Side-chain swaps in a nanobody against a Myxococcota carrier domain-containing protein

Target sequence, possibly a single domain of the carrier domain-containing protein: MDRTKLLVFFHAEASEIAERDLGHATEDTLIADLGLDSLSVLELVGSLERELALELPTEALDGVETIGQLFDVIEARAPHARAS

Starting nanobody (VHH) sequence: QVQLVESGGGSVQAGGSLRLSCAASGSVSRFRYMGWFRQAPGKEREGVAALSVALGLTYYADSVKGRFTVSLDNAKNTVYLQMNSLKPEDTALYYCAAAEESSLEPLEPANYGYWGQGTQVTVSA

A model of the two together, with the target as the first chain:
């Protein structure tokens, strides 16, 4: 899985859902610092699920605070990460 | 209004190869998924291969894994299907399709709103 592409996608989706440019973000960025309300976060998780074609239930996200930690969960649940 | 146009279909003997092309009349960046579907006579349309346009992740029906490869050339707004080791069972009308929304089922035809006219692939024993 190409985490650089995933970060670009994450930022674009979060900005679209929030209807504003969220500024610079890295894998170390706290998701809470993006300023998204609870509904927007749920929408963002749903968008990731559909784009990646994988499920991210609430239990799998327990303890996730940073964008990088979210990507760690995604990698662990992806059955096979192939770019192409 | 974006249009999808398939080409590259034809007749080939079993074990042969074909490469299908699907040219979009506009930018493919508006789509979340693009894919290939097929329909044999008397059967329902089924998903063959798809890709996430933004991430380049690919998805294949079990019947074609290892033989078919889907790819995208963003600069040409063209998606390809390389079909190797073709079998008579691959005979079908092949459609290019695109979806503006992603889903948990990228090979489900109901999730796609844009369709080409189809190109025939015939594989002789």
């Amino acid at each position: 899985m190409d985490r650089t592409k995933l970060l670009v996608f994450f930022h674009a989706e979060a900005s679209e859902i929030a209807e504003r440019d969220l500024g610079h973000a890295t894998e170390d960025t706290l998701i809470a610092d993006l300023g998204l309300d609870s509904l927007s976060v749920l929408e963002l998780v749903g968008s990731l699920e559909r784009e990646l074609a994988l499920e991210l239930p609430t239990e799998a996200l327990d303890g996730v605070e940073t964008i990088g930690q979210l990507f760690d969960v995604i990698e662990a649940r992806a059955p096979h990460a192939r770019a192409s | 209004q974006v249009q999808l146009v398939e080409s590259g279909g034809g007749s080939v003997q079993a074990g042969g190869s074909l490469r299908l092309s699907c040219a979009a009349s506009g930018s493919v960046s508006r789509f979340r998924y693009m894919g290939w579907f097929r329909q044999a006579p008397g059967k329902e349309r089924e998903g063959v291969a798809a890709l996430s346009v933004a991430l380049g992740l690919t998805y294949y029906a079990d019947s074609v894994k290892g033989r078919f490869t889907v790819s995208l050339d963003n600069a040409k707004n063209t998606v390809y299907l390389q079909m190797n080791s073709l079998k008579p069972e691959d005979t079908a009308l092949y459609y290019c399709a695109a979806a503006e929304e992603s889903s948990l089922e990228p090979l489900e035809p109901a999730n796609y709103g844009y369709w080409g006219q189809g190109t025939q692939v015939t594989v002789s024993a």

Each effect described here is calculated from a predicted complex, so neither structures nor outcomes are measured. Residues are numbered sequentially along each chain, not by an antibody scheme.

The site comprises two helical stretches of the target, one bearing K5, L6, F9 and E13 and the other E49, R50, E51 and L52, plus the loop that begins at A53. In the starting nanobody, CDR1 residue R32 forms salt bridges with target E13 and E51, and its neighbor Y33 hydrogen-bonds to the backbone of target R50 and E51. In CDR2, S52 hydrogen-bonds to target E51, L55 sits between the helices, L57 rests on target L52, and Y59 meets target L52 and A53. In CDR3, S102 lies against target R50 and E51, L104 against target E49, A53 and L54, and P106 against target A53.

Trial 1. The calculation favors R32K/Y33R over the starting design. In CDR1, the shorter lysine at position 32 gives up the salt bridges to target E13 and E51 and only grazes E51. Binder R33 keeps the tyrosine's hydrogen bonds to the backbone of target R50 and E51, though not its close fit against E51. Elsewhere, binder L57 gains contact with target H80. A positive charge at position 33 may suit this acidic neighborhood, but the local contacts are mostly losses and do not explain the gain. Both swaps are carried forward.

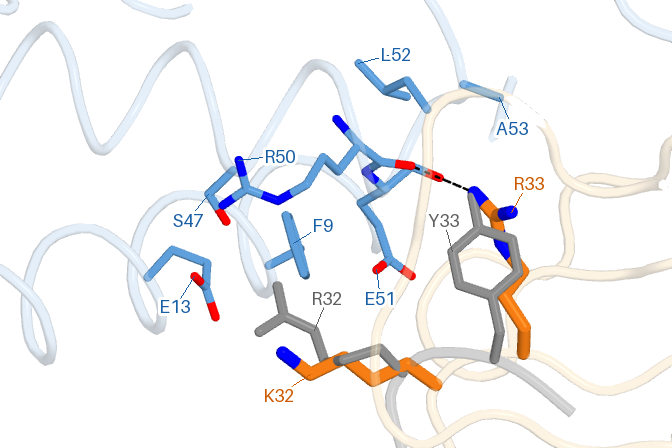
R32K/Y33R is shown with old side chains in gray, new ones in orange, and target residues, including E13, R50 and E51, in blue. In every panel, a dashed line is a polar contact in that particular model; the text counts only contacts that most of the models share.

Trial 2. L107F is disfavored relative to the best design so far. Neither leucine nor phenylalanine at this CDR3 position makes lasting contact with the target, although binder L57 loses its contact with target H80. The larger ring might alter how the loop sits, but no direct interaction accounts for the result. L107 stays.

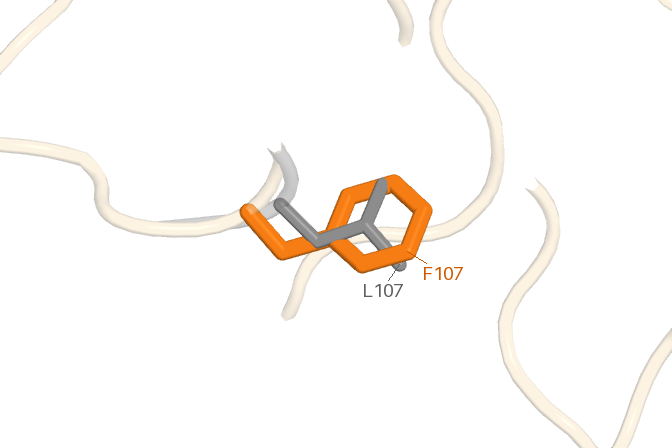
L107F is shown with no target residue near enough to be drawn.

Trial 3. A54P/S103D is strongly disfavored, and the variant cannot be placed reliably on the target. Beforehand, A54 in CDR2 lies at the fringe of target K5, F9 and E51, and S103 in CDR3 at the fringe of target R50 and A53. Proline restricts the backbone, while aspartate brings negative charge toward a helix that already carries glutamates. Either could be responsible, and neither is kept.

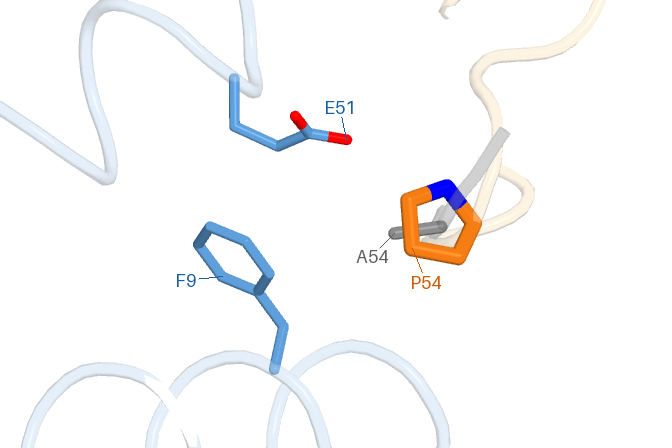
A54P is shown beside target F9 and E51.

Trial 4. E100R/L104K leaves the calculated outcome about unchanged. CDR3 position 100 stays off the target with either side chain. At position 104, leucine's contacts with target A53 and L54 give way to a lysine that runs along target E49, R50 and E55 and forms salt bridges with the glutamates. Binder K32 also gains a salt bridge to target E13, while binder L55 loses contact with target L52. The new charge pairs may be offset by lost nonpolar contact or by the charge reversal at position 100. The swaps are not adopted.

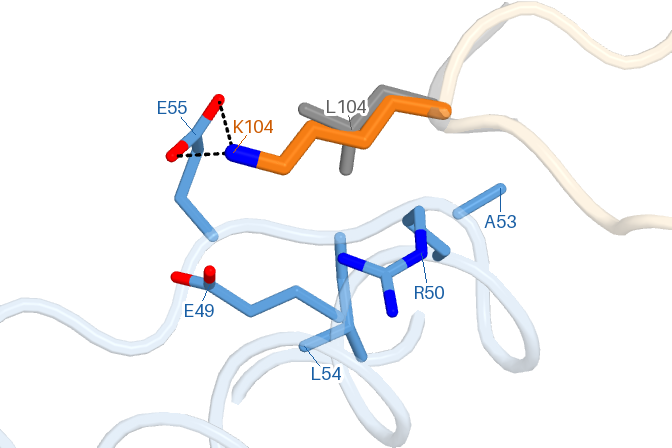
L104K is shown with target E49, R50, A53, L54 and E55.

Trial 5. The calculation strongly disfavors L55G/L57K/P106N and finds no dependable arrangement of the complex. In the best design so far, binder L55 nestles among target K5, L6, F9, E51 and L52, binder L57 meets target M1, L52 and H80, and binder P106 rests on target A53. The swaps remove one nonpolar side chain and make the others charged or polar. This plausibly dismantles the hydrophobic part of the interface, although their separate costs are unknown. All are discarded.

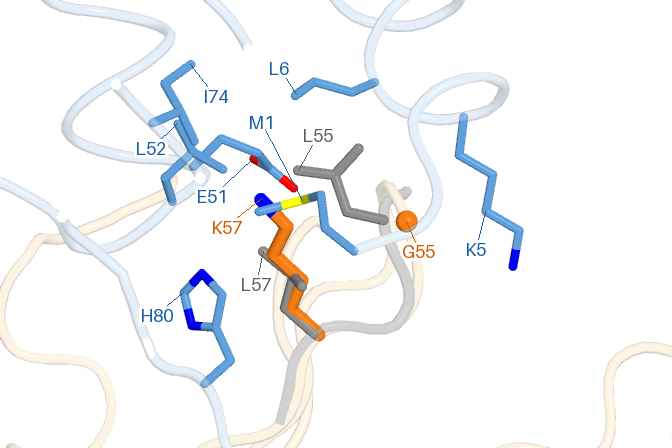
L55G/L57K is laid onto the earlier design's pose, with target residues including M1, K5, L6, L52 and H80.

Trial 6. Y59W is favored by the calculation. The CDR2 tyrosine hydrogen-bonds to the backbone of target L52 and touches target A53 and H80, whereas tryptophan retains only the A53 contact. Binder L57 also parts from target H80. The gain belongs to this single swap, yet the contacts do not explain it. One possibility is that the broader indole covers the start of the target loop more effectively. W59 joins K32 and R33 in the best design so far.

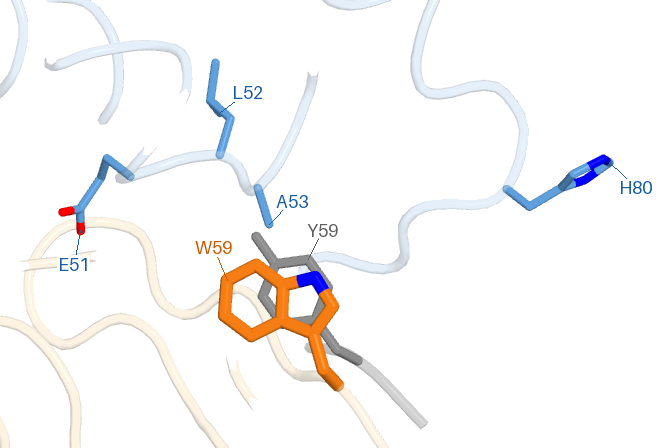
Y59W is shown near target E51, L52, A53 and H80.

Trial 7. A54N/T58N, both in CDR2, is disfavored. Binder A54 now lies against target F9, and asparagine preserves that contact while adding a hydrogen bond to target E51. At position 58, the threonine's faint contact with target R82 and S84 disappears. The new hydrogen bond may not repay the cost of drawing an amide out of water beside an aromatic ring, but T58N could also contribute. Neither swap is retained.

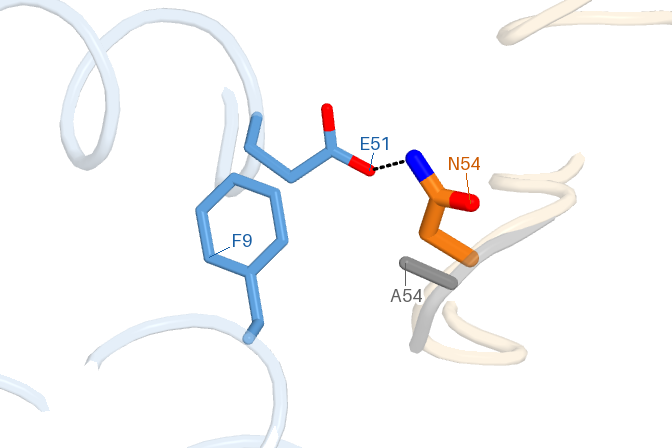
A54N is shown with target F9 and E51.

Trial 8. T58I/S103R/P106N is disfavored by a wide margin. Binder I58 loses the threonine's light touch on target R82 and S84, and binder R103 merely brushes target R50. Binder N106 keeps little of the proline's contact with target A53, and binder L57 comes away from target L52. Repulsion between the neighboring arginines, a less rigid CDR3 and reduced nonpolar contact are all possible causes. The best design so far stands.

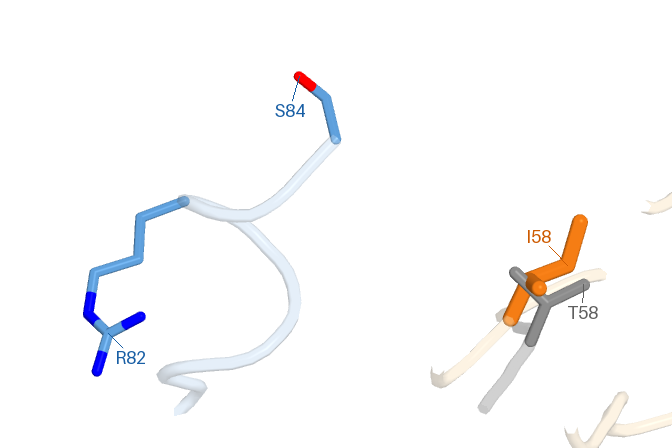
T58I is shown beside target R82 and S84.

Trial 9. The calculation heavily disfavors L55I/G56A/P106T. Isoleucine at position 55 reaches the same target residues as leucine. Binder A56 skims target K5 instead of A83 and S84, and binder T106 has only marginal contact with target A53, where proline fits closely. These modest changes hardly account for so large a decline. A β-branched side chain or the loss of glycine might strain CDR2, or CDR3 might depend on its proline. The swaps are dropped.

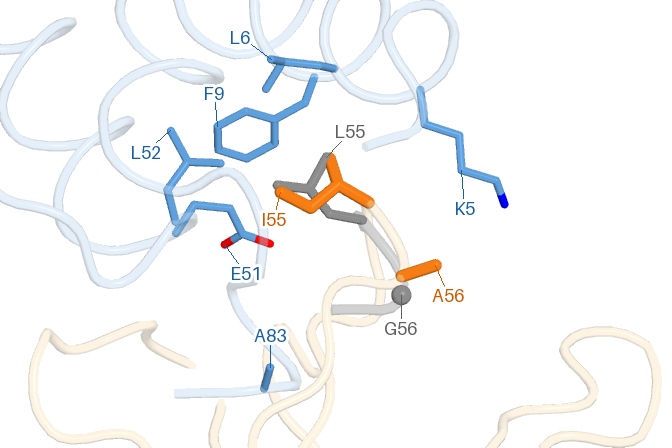
L55I/G56A is shown among target K5, L6, F9, E51, L52 and A83.

Trial 10. R30S/K32R/L104K is favored. CDR1 position 30 has no persistent target contact before or after. Restoring arginine at position 32 replaces a glancing contact with target E51 by a salt bridge to target E13. Binder L104, which lies against target E49 and A53, becomes a lysine that extends along target E49, R50 and E55 and pairs its charge with E49 and E55. Charge complementarity is a reasonable explanation, but similar salt bridges bring no net gain in trial 4, so no single swap can be credited. All three are carried forward, alongside R33 and W59.

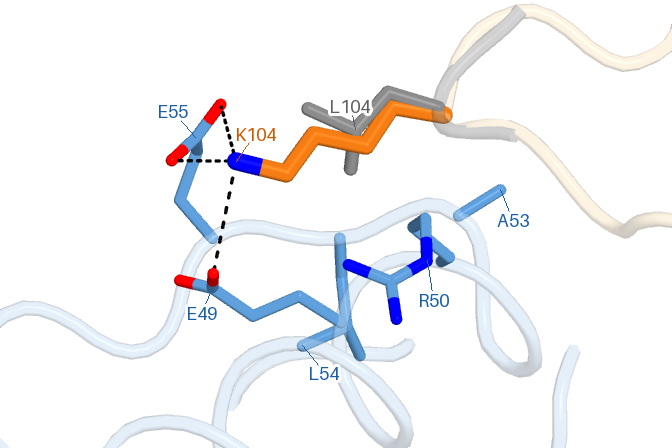
L104K is shown alongside target E49, R50, A53, L54 and E55.

Trial 11. S102R is strongly disfavored against the updated design. The CDR3 serine fits against target R50 and E51 and hydrogen-bonds to E51. Arginine reaches farther, to target F9, and forms salt bridges with target E13 and E51. Meanwhile, binder R32 loses its own bridge to target E13, and binder L55 loses contact with target L52. The long side chain appears to crowd an occupied space, gaining partners at its neighbors' expense. S102 is kept.

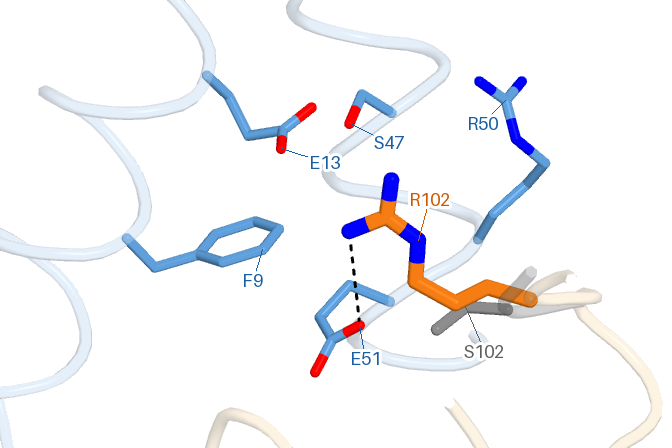
S102R is shown with target F9, E13, S47, R50 and E51.

Trial 12. The calculation sharply disfavors A54Y/W59L/K104Y. Binder Y54 still touches target F9, but leucine at position 59 falls short of target L52 and A53, both of which tryptophan now covers. Binder Y104 stays against target E49 and R50, exchanging the lysine's salt bridges for a hydrogen bond to E49. Binder L57 also separates from target L52. The combined loss of nonpolar cover and charge pairing probably underlies the decline, and the swaps are set aside.

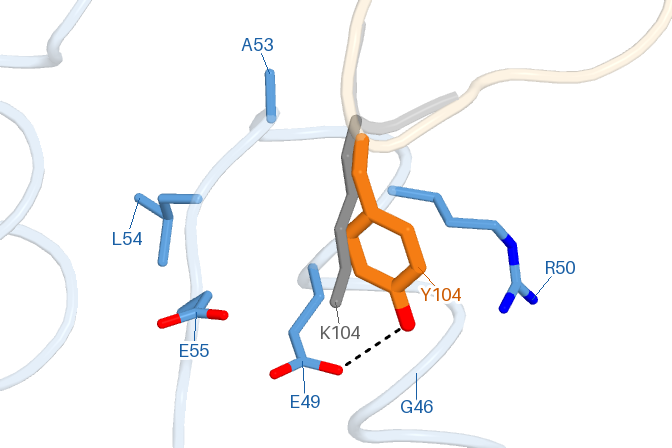
K104Y is shown with target residues including E49, R50 and E55.

Trial 13. R32Y/P106Q is strongly disfavored, leaving the nanobody's placement uncertain. Tyrosine cannot reproduce the salt bridge from binder R32 to target E13, and glutamine lacks the compact ring that binder P106 sets against target A53. Supports in CDR1 and CDR3 may therefore be weakened together, though the new contacts cannot be read. R32 and P106 remain.

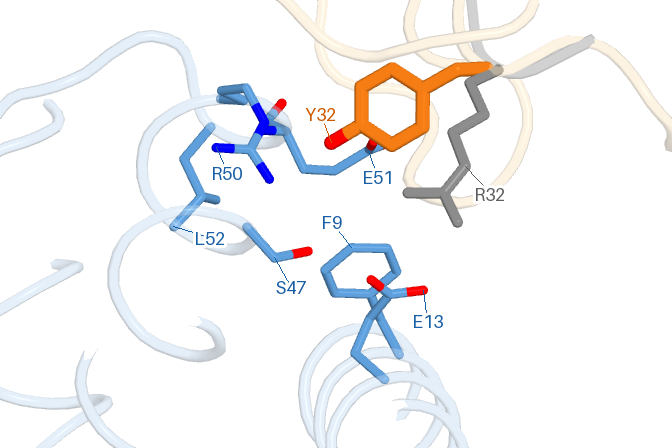
R32Y is superimposed on the earlier design's pose, near target residues including F9, E13, R50 and E51.

Trial 14. L55D/W59M/K104V is also heavily disfavored and yields no trustworthy model of the complex. Aspartate would put a charge where binder L55 meets target L6, F9 and L52, close to the like charge of target E51. Methionine removes the aromatic surface over target L52 and A53, and valine cannot form salt bridges with target E49 and E55. Each is a plausible liability, and none is carried forward.

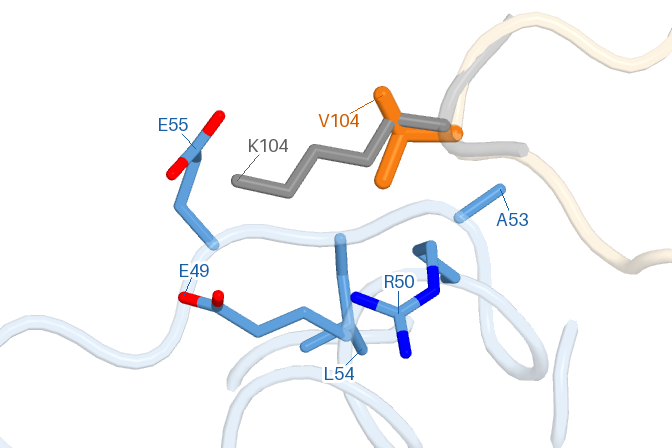
K104V is overlaid on the earlier design's pose, with target E49, R50, A53, L54 and E55.

Trial 15. The calculation disfavors S103N. Serine and asparagine alike make only slight contact with target R50 and A53, so the contacts offer no explanation. A small residue may better suit the CDR3 backbone between binder S102 and K104. Serine stays.

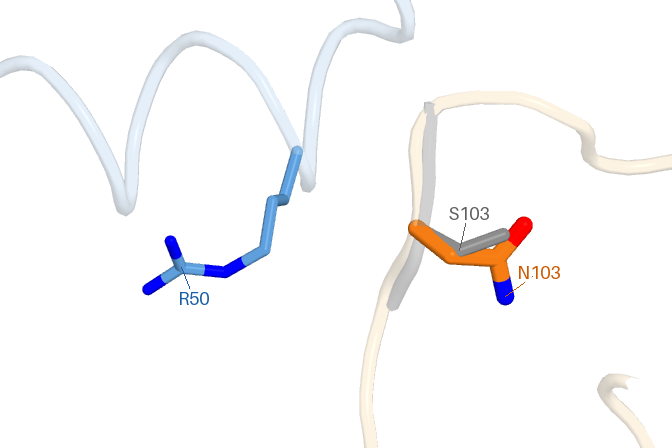
S103N is shown next to target R50.

Trial 16. W59F/S103Q/K104N is disfavored. The smaller ring of binder F59 keeps contact with target A53 but not L52, and binder Q103 only grazes target R50. The short, neutral N104 loses the salt bridges to target E49 and E55 and scarcely reaches the surface. Less aromatic cover and lost charge pairing could explain the result, as could added bulk at position 103. The swaps are not kept.

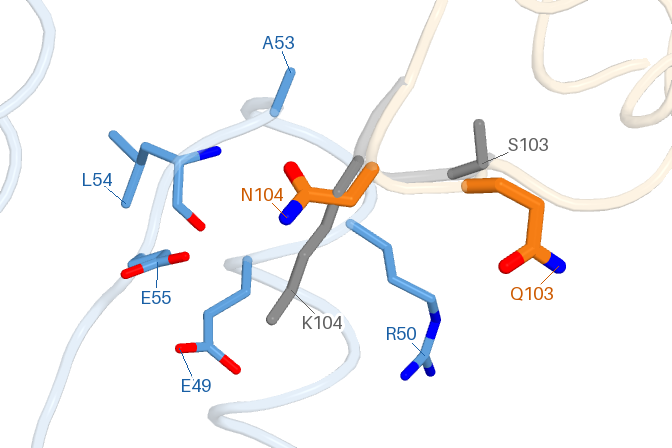
S103Q/K104N is shown with target E49, R50, A53, L54 and E55.

The best design overall is that of trial 10, which differs from the start by R30S/Y33R/Y59W/L104K, position 32 having returned to arginine. The calculation strongly favors it over the starting design and predicts its interface with confidence.

Final nanobody sequence: QVQLVESGGGSVQAGGSLRLSCAASGSVSSFRRMGWFRQAPGKEREGVAALSVALGLTWYADSVKGRFTVSLDNAKNTVYLQMNSLKPEDTALYYCAAAEESSKEPLEPANYGYWGQGTQVTVSA

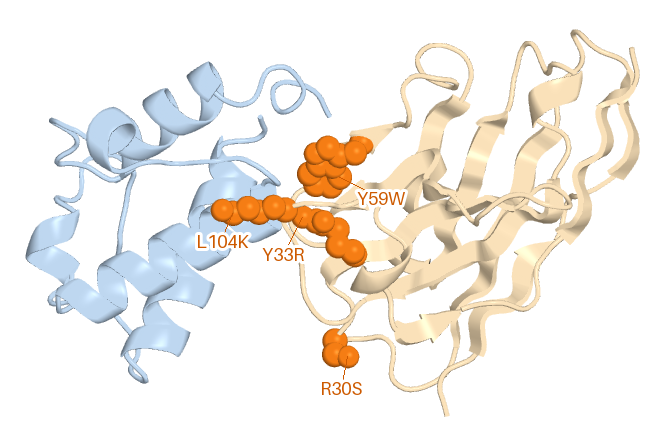
The whole final complex is shown with the target in pale blue, the binder in pale orange, and side chains that differ from the start as orange spheres.

For this target, the predictions favor a nonpolar CDR2 surface accompanied by positive side chains in CDR1 and CDR3. Binder L55 fills the space by target L6, F9 and L52, with binder A54 and L57 on either side. Tryptophan is preferred to tyrosine at position 59, over target L52 and A53, and is the only gain isolated by a single swap. Binder P106 also rests on target A53, and every variant lacking it is strongly disfavored, though always in company with other swaps.

Among the polar contacts, the favored design pairs binder R32 with target E13 and binder K104 with target E49 and E55. Binder R33 hydrogen-bonds to the target backbone at R50 and E51, while small hydroxyl side chains at binder positions 52 and 102 engage target E51.

The predictions argue directly against arginine at binder position 102, asparagine at 103 and phenylalanine at 107. Less directly, through combined swaps, they argue against replacing A54, L55 or P106, shrinking W59, or neutralizing R32 or K104. An added salt bridge or hydrogen bond is not enough to improve predicted binding, especially when it displaces contacts that neighboring residues already make.